The starting design is an antibody Fv that rests against a mostly helical, acid-rich surface of the transcriptional regulatory protein TdiR. All structures and outcomes here are computed rather than measured, so each binding effect is a prediction.

Target: MNGVGAGDRASVCIVDDDASVRKSLANLLRSAGFGTFLFASGGEFLASDEAREAGCALLDLKMPGLGGLEIQRELALLGWGLPVICMSAHWNDDGLVQSMREGAVACLRKPFSEEALLEAIGLALRRR

Starting design: VH: EVQLVQSGPELKKPGASVKVSCKASGYIFTYHLINWVRQAPGQGLEWMGWIDPGTGKPTYADDFKGRFVFSLDTSVSTAYLQISSLKAEDTAVYYCERVQPGVNWGQGTLVTVSS VL: DIQVTQSPSSLSASVGDRVTITCITSTDIGKRLNWYQQKPGKVPKLLISGADYLEPGVPSRFSGSGSGTDFTLTISSLQPEDVATYYCLQKYNKVYTFGQGTKVEIK

Here is the predicted structure of the unmutated complex.
Amino acid sequence: MNGVGAGDRASVCIVDDDASVRKSLANLLRSAGFGTFLFASGGEFLASDEAREAGCALLDLKMPGLGGLEIQRELALLGWGLPVICMSAHWNDDGLVQSMREGAVACLRKPFSEEALLEAIGLALRRR
Amino acid sequence: EVQLVQSGPELKKPGASVKVSCKASGYIFTYHLINWVRQAPGQGLEWMGWIDPGTGKPTYADDFKGRFVFSLDTSVSTAYLQISSLKAEDTAVYYCERVQPGVNWGQGTLVTVSS
Amino acid sequence: DIQVTQSPSSLSASVGDRVTITCITSTDIGKRLNWYQQKPGKVPKLLISGADYLEPGVPSRFSGSGSGTDFTLTISSLQPEDVATYYCLQKYNKVYTFGQGTKVEIK
Repeated sequence: MNGVGAGDRASVCIVDDDASVRKSLANLLRSAGFGTFLFASGGEFLASDEAREAGCALLDLKMPGLGGLEIQRELALLGWGLPVICMSAHWNDDGLVQSMREGAVACLRKPFSEEALLEAIGLALRRR
Repeated sequence: EVQLVQSGPELKKPGASVKVSCKASGYIFTYHLINWVRQAPGQGLEWMGWIDPGTGKPTYADDFKGRFVFSLDTSVSTAYLQISSLKAEDTAVYYCERVQPGVNWGQGTLVTVSS
Repeated sequence: DIQVTQSPSSLSASVGDRVTITCITSTDIGKRLNWYQQKPGKVPKLLISGADYLEPGVPSRFSGSGSGTDFTLTISSLQPEDVATYYCLQKYNKVYTFGQGTKVEIK
């Protein structure tokens, strides 16, 4: 399941308040050989140790409390160096544009293909 | 500078209630979880649970589901712990802690429950 | 619930000794473990997060290791100011658990 080189397949943090989205993405990424860490809120994510181990984070832009852009900004202030991929369901989301301007590796519009997701993760892992 | 400043010591009789406050400053209050931790005299640390100021959602450790209630007033960046139907065994120091980044503990609030 | 067994419950050592404290968890928690120091009469202080990340400002004689179920805090050369009770905290799956603590004293 993991490739030759044992334990090298990175883990991905998934931050989205929608449980069905978290489960779907986790299943997809696990089938592709990634570990996953799931968070229902920005507060739970920022409280975790997983960002130091993960290769990147998928951040939903719109969540109660903290959205993905606020989390991205806080990660930058903390200096953790964790690559960010943002996600949004909105076609005209100014947050997508701002997230890219502030250094997100990619932004994905829901629904997105498995290929688009895996390509974005590949880019993020190169920065890690 | 991040600070968590807790309300002062409380002396209560069994059956009363108490509300401990934890006022945060130096960061955006709604971004970070607040833990509540208990330490009875001469005893170890017990995790009571946390509250997410961004969502308002508390999570309680099993032993603290019931008489212990976490709440917030985000307009003044303050978390609260309320304990109802106080018992002698509730005598302890109660700490609030910001979970990340770094570690910032309140100074603790001694609650003494005595007849 | 995840059980955490911290050992020993107390120890006494000389200045300069190497001291080890262990935590064993009932379930694989990865590296989701913190170590805290509480000096007498003081609030707890985070020493190590994520099993092995030494927090800024913590003396380099402290180190953490382990992953899965077995974790160790090491003080490479015990100093008088290290007299304290040490606690591990597991952080798996939103429910945290402190170990019962290890009281460290100087002989």

Binder residues are marked HC (heavy chain) or LC (light chain) and numbered sequentially along each chain; unmarked residues are the target's. The HC covers nonpolar residues such as Leu46, Ala47 and Leu78 and hydrogen-bonds to Ser41 and Glu74. The LC forms salt bridges with Glu44, Asp49, Glu50 and Arg52.

## Mutant 1: HC p.Asp52Ser + HC p.Thr55Gln + LC p.Lys31Leu

HC Asp52 hydrogen-bonds to Ser41, HC Thr55 rests on Pro64, and LC Lys31 grazes Asp49 and Glu53. I'd call this trio a heavy loser for predicted binding. The mutant finds no reliable placement, so contacts cannot explain the loss or pin it on one mutation.

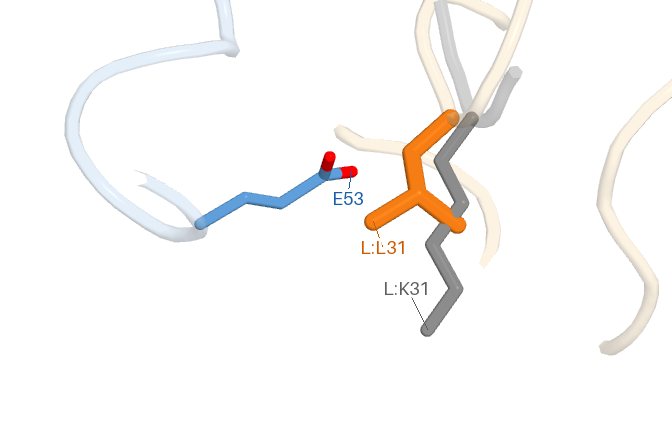
LC p.Lys31Leu is laid onto the earlier pose, with the old side chain gray, the new one orange and target Glu53 blue. In every panel, a dashed line is a polar contact in that particular model; the text goes by what most predictions agree on, which may be fewer bonds.

## Mutant 2: HC p.Leu33Phe + LC p.Lys91Arg + LC p.Tyr96Leu

HC Leu33 lies against Gly43 and Ala47. LC Lys91 hydrogen-bonds to the Ala47 backbone and pairs with Asp49, while LC Tyr96 brushes Ala47. This variant is predicted to bind far less tightly than the working design. Its pose is uncertain, so crowding around Ala47 is only a guess.

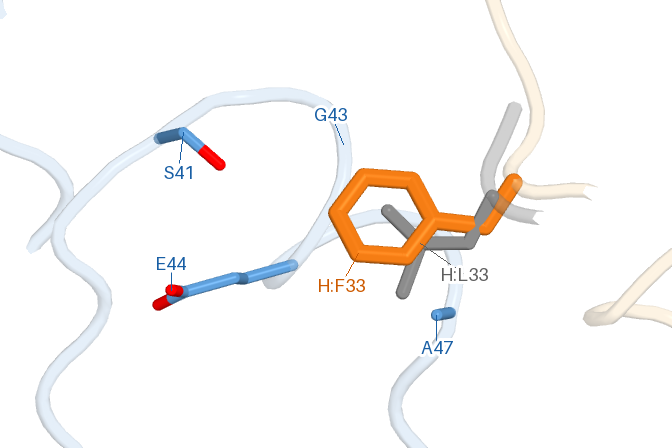
HC p.Leu33Phe is shown with Ser41, Gly43, Glu44 and Ala47.

## Mutant 3: HC p.Gln100Gly

HC Gln100 lightly touches Leu46 through Asp49, plus Arg52. With glycine here, the binder is expected to track the working design closely, and the mutation is not kept. HC Gly100 still grazes Leu46 and Ala47. HC Pro101 gains Trp80 as HC Tyr31 loses Glu74, perhaps an even trade.

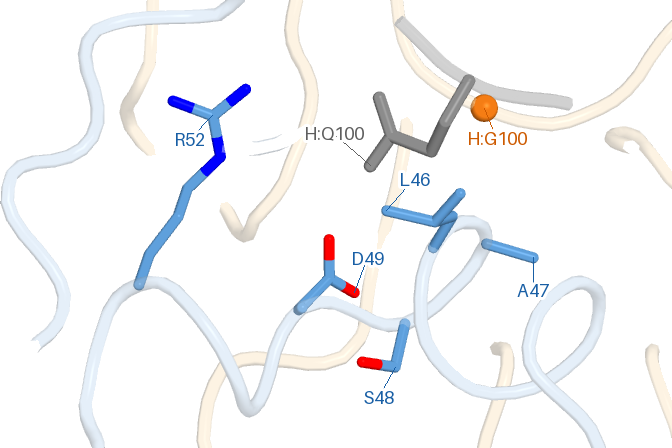
HC p.Gln100Gly appears beside Leu46, Ala47, Ser48, Asp49 and Arg52.

## Mutant 4: HC p.His32Arg + LC p.Tyr92Gly + LC p.Val95Pro

HC His32 sits against Leu46 and Glu74, hydrogen-bonding to the latter. Neither LC residue has a steady target contact. With these mutations, the modeled complex seems more tightly bound, and this becomes the working design.

HC Arg32 forms a salt bridge with Glu74, the new LC residues make no steady contact, and LC Lys94 loses its packing against Glu44. Arginine, unlike histidine, is reliably positive near neutral pH, which plausibly suits Glu74, though the LC mutations may also contribute.

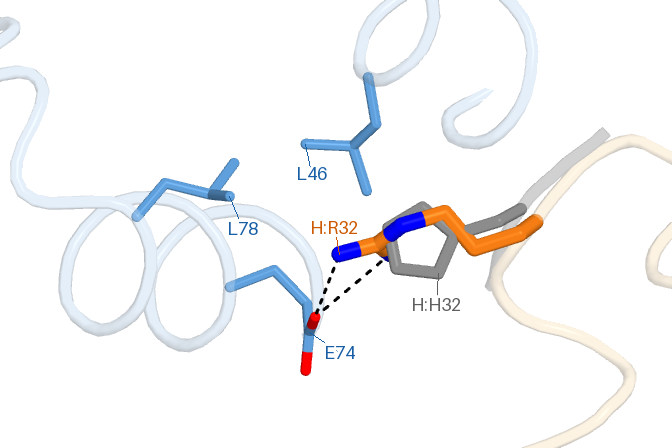
HC p.His32Arg is shown with Leu46, Glu74 and Leu78.

## Mutant 5: LC p.Ser49Asn + LC p.Lys91Arg

Framework residue LC Ser49 hydrogen-bonds to Arg52, and LC Lys91 now holds only the Ala47 backbone. I'd call this pair a loser for predicted binding. LC Arg91 keeps the backbone bond and adds a salt bridge to Asp49, but LC Asn49 gives up Arg52 and merely brushes Asp49. An added salt bridge evidently does not guarantee a net gain.

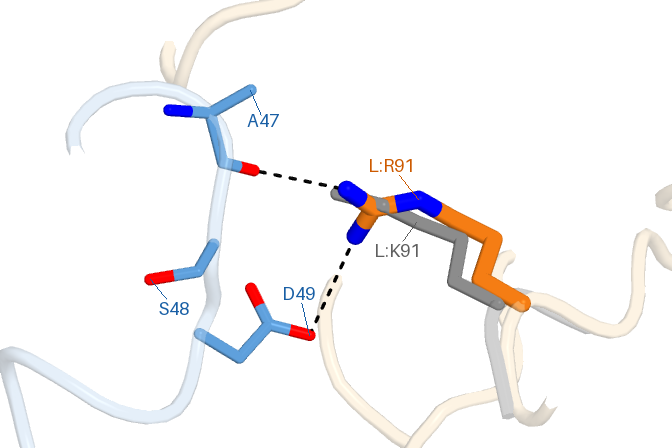
LC p.Lys91Arg appears with Ala47, Ser48 and Asp49.

## Mutant 6: HC p.Arg32Pro

HC Arg32, in CDR-H1, pairs with Glu74. As long as proline replaces it, the binder is expected to underperform the working design by a wide margin. HC Pro32 has no steady contact. HC Tyr31 trades Glu70 for Leu46 and a hydrogen bond to Glu74, apparently without compensating. The lost charge pair is a likely cause, although proline may also distort the loop.

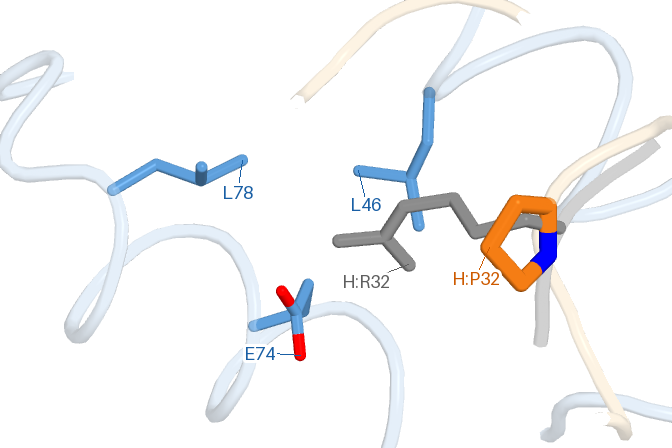
HC p.Arg32Pro is shown with Leu46, Glu74 and Leu78.

## Mutant 7: HC p.Asp52Gln + LC p.Asn34Val + LC p.Ser49Tyr

HC Asp52 and LC Ser49 hydrogen-bond to Ser41 and Arg52, respectively, and LC Asn34 grazes Asp49. With all three replaced, the modeled complex seems far more loosely bound. The binder adopts a different pose: HC Gln52 meets Phe37, LC Tyr49 covers Leu46 and Ala47, and LC Val34 has no steady partner. Lost polar anchors and added bulk may together disfavor the original fit.

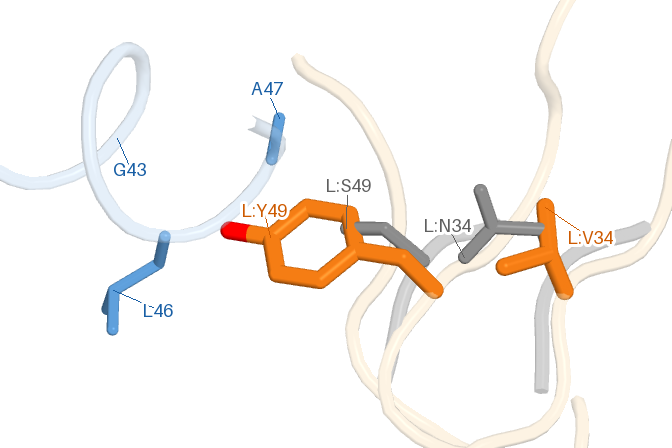
LC p.Ser49Tyr + LC p.Asn34Val appear with Gly43, Leu46 and Ala47, the old binder laid onto the new pose.

## Mutant 8: HC p.Thr55Val

HC Thr55, in CDR-H2, leans on the target loop at Pro64. I'd call this mutation neutral for predicted binding, and it is not kept. The similarly shaped valine preserves that contact, suggesting the hydroxyl matters little. HC Asp52 also comes close to the like-charged Glu44.

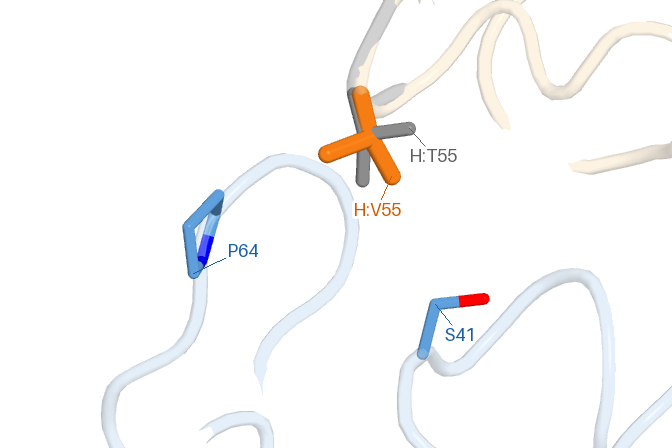
HC p.Thr55Val is shown with Ser41 and Pro64.

## Mutant 9: HC p.Val99Ile

HC Val99, in CDR-H3, rests on Ala47. The isoleucine variant is predicted to bind about as tightly as the working design, which stays unchanged. HC Ile99 retains Ala47, and HC Pro101 gains Leu46 and Trp80. HC Asp52 nears Glu44, and their repulsion may offset the extra packing.

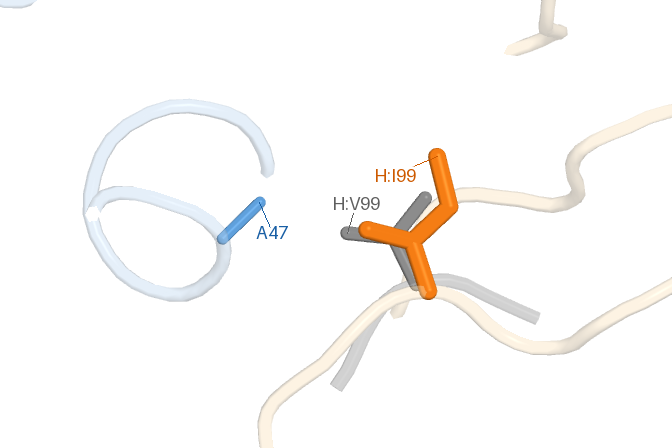
HC p.Val99Ile appears beside Ala47.

## Mutant 10: HC p.Ile28Thr + LC p.Glu55Gln

Neither residue steadily contacts the target in the working design, although LC Glu55 paired with Arg52 at the start. As long as both mutations are included, the binder is expected to outbind the working design, so both carry forward.

The new residues make no steady contact either. Elsewhere, HC Gln100 settles on Ala47 and hydrogen-bonds to its backbone, and HC Pro101 gains Leu46, while HC Leu33 loses Ala47 and LC Ser49 loses Arg52. Better CDR-H3 seating, or less negative charge facing an acidic target, could explain the gain.

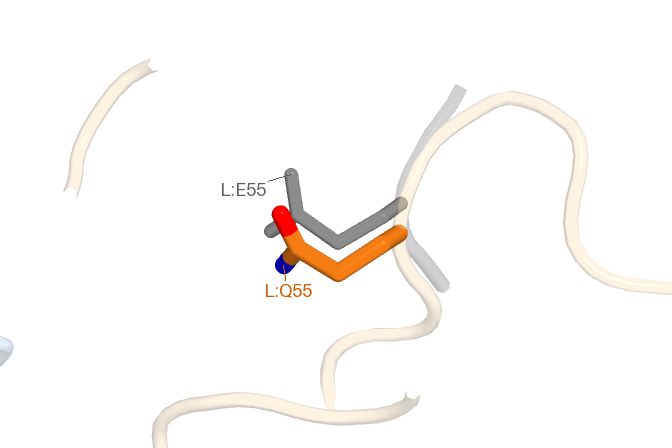
LC p.Glu55Gln is shown with no target residue close enough to draw.

## Mutant 11: HC p.Pro101Val

HC Pro101 nestles among Leu46, Leu78 and Trp80. With valine here, the modeled complex seems more loosely bound. HC Val101 holds none of the three, and the LC Gly50 backbone loses its hydrogen bond to Asp49. Both side chains are nonpolar, so proline's ring shape and rigidity probably matter more than hydrophobicity alone.

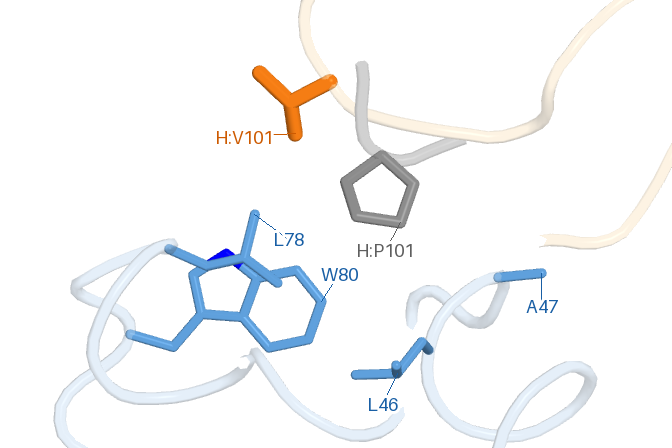
HC p.Pro101Val appears with Leu46, Ala47, Leu78 and Trp80.

## Mutant 12: HC p.Val103Ser

HC Val103, in CDR-H3, has no steady target contact. The serine variant is predicted to bind more tightly than the working design and replaces it.

The contacts do not explain why. HC Ser103 has no steady partner, HC Asp52 approaches Glu44, and HC Thr55 leaves Pro64. Hydrogen bonds from HC Gly54 to Gly65 and from LC Lys91 to Ala47 also disappear. An indirect effect on loop shape is possible.

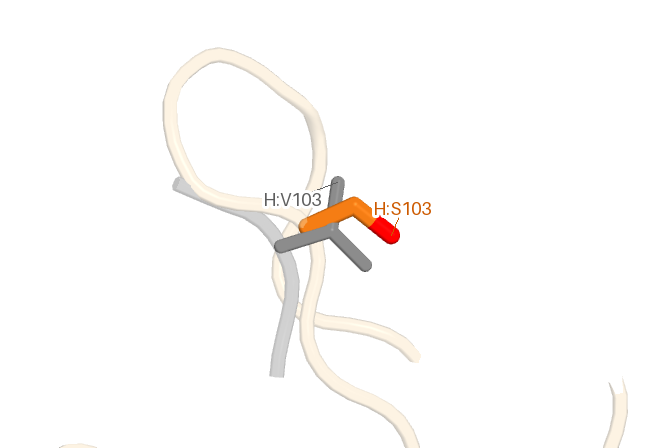
HC p.Val103Ser is shown with no target residue within drawing range.

## Mutant 13: HC p.Leu33Ile + LC p.Gly50Leu

HC Leu33 now lies against Gly43 and Glu44, and the LC Gly50 backbone hydrogen-bonds to Asp49. I'd call this pair a loser for predicted binding.

HC Ile33 adds Ala47, and LC Leu50 trades the hydrogen bond for packing against Asp49, Arg52 and Glu53. Despite other gains, HC Gln100 loses its bond to Ala47, and HC Pro101 loses Leu46 and Trp80. The new contacts may come at the cost of unseating CDR-H3.

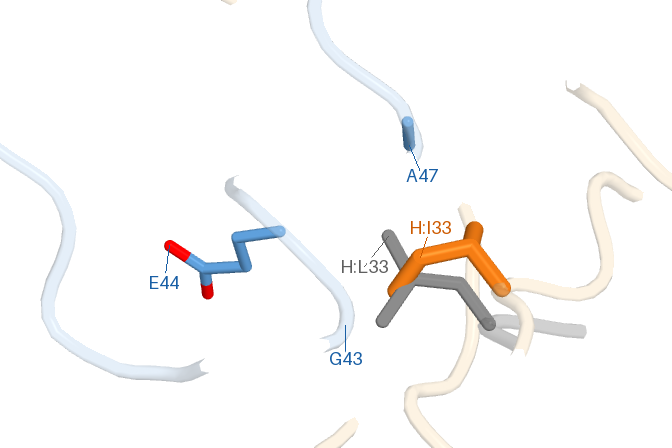
HC p.Leu33Ile appears with Gly43, Glu44 and Ala47.

## Mutant 14: HC p.Arg32Tyr + LC p.Lys94Arg + LC p.Tyr96Trp

HC Arg32 pairs with Glu74 and LC Lys94 with Glu44, while LC Tyr96 has no steady contact. This variant is predicted to bind far less tightly than the working design. HC Tyr32 touches Leu46 and hydrogen-bonds to Glu74, much as histidine did, and neither new LC residue engages the target steadily. Losing both salt bridges is the likely cost, though their shares cannot be separated.

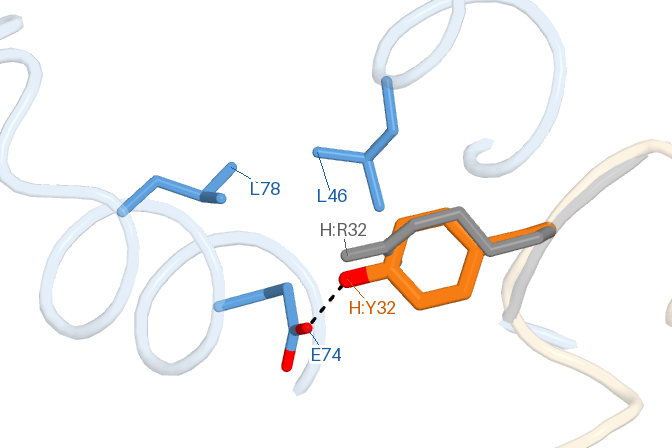
HC p.Arg32Tyr is shown with Leu46, Glu74 and Leu78.

## The resulting design

Mutant 12 is the best overall, with a confidently modeled interface and far better predicted binding than the start. It carries HC p.Ile28Thr + HC p.His32Arg + HC p.Val103Ser + LC p.Glu55Gln + LC p.Tyr92Gly + LC p.Val95Pro.

Final design: VH: EVQLVQSGPELKKPGASVKVSCKASGYTFTYRLINWVRQAPGQGLEWMGWIDPGTGKPTYADDFKGRFVFSLDTSVSTAYLQISSLKAEDTAVYYCERVQPGSNWGQGTLVTVSS VL: DIQVTQSPSSLSASVGDRVTITCITSTDIGKRLNWYQQKPGKVPKLLISGADYLQPGVPSRFSGSGSGTDFTLTISSLQPEDVATYYCLQKGNKPYTFGQGTKVEIK

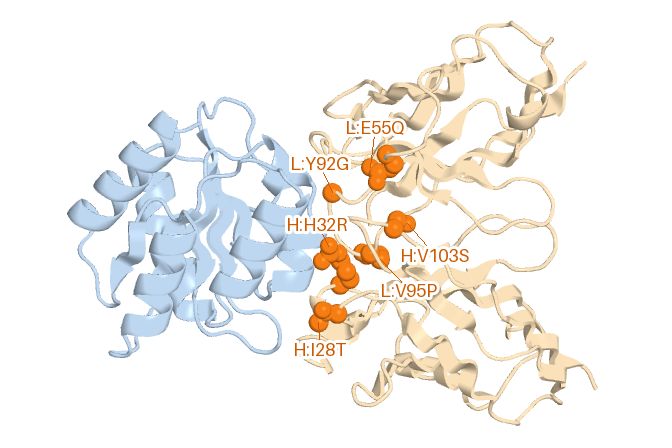
The final complex shows the target pale blue, the binder pale orange and side chains that differ from the start as orange spheres.

## What TdiR wants from a binder

The predictions favor positive side chains facing the target's acids. HC Arg32 opposite Glu74 has the most direct support. LC Lys31, LC Arg32, LC Lys91 and LC Lys94 pair with Glu53, Glu50, Asp49 and Glu44, respectively.

They also favor HC Pro101 on the nonpolar patch of Leu46, Leu78 and Trp80. Aromatic HC Tyr31, HC Trp50 and LC Tyr53 add packing, while HC Asp52, HC Gln100 and the LC Gly50 backbone supply hydrogen bonds. Positions outside the contact surface deserve attention too, as the small, polar HC Ser103 shows.

The predictions argue against proline at HC 32 and valine at HC 101. More tentatively, because these mutations appear only in combinations, they disfavor replacing HC Leu33 or HC Asp52, enlarging LC Ser49 or LC Gly50, and swapping LC Lys91 or LC Lys94 for arginine.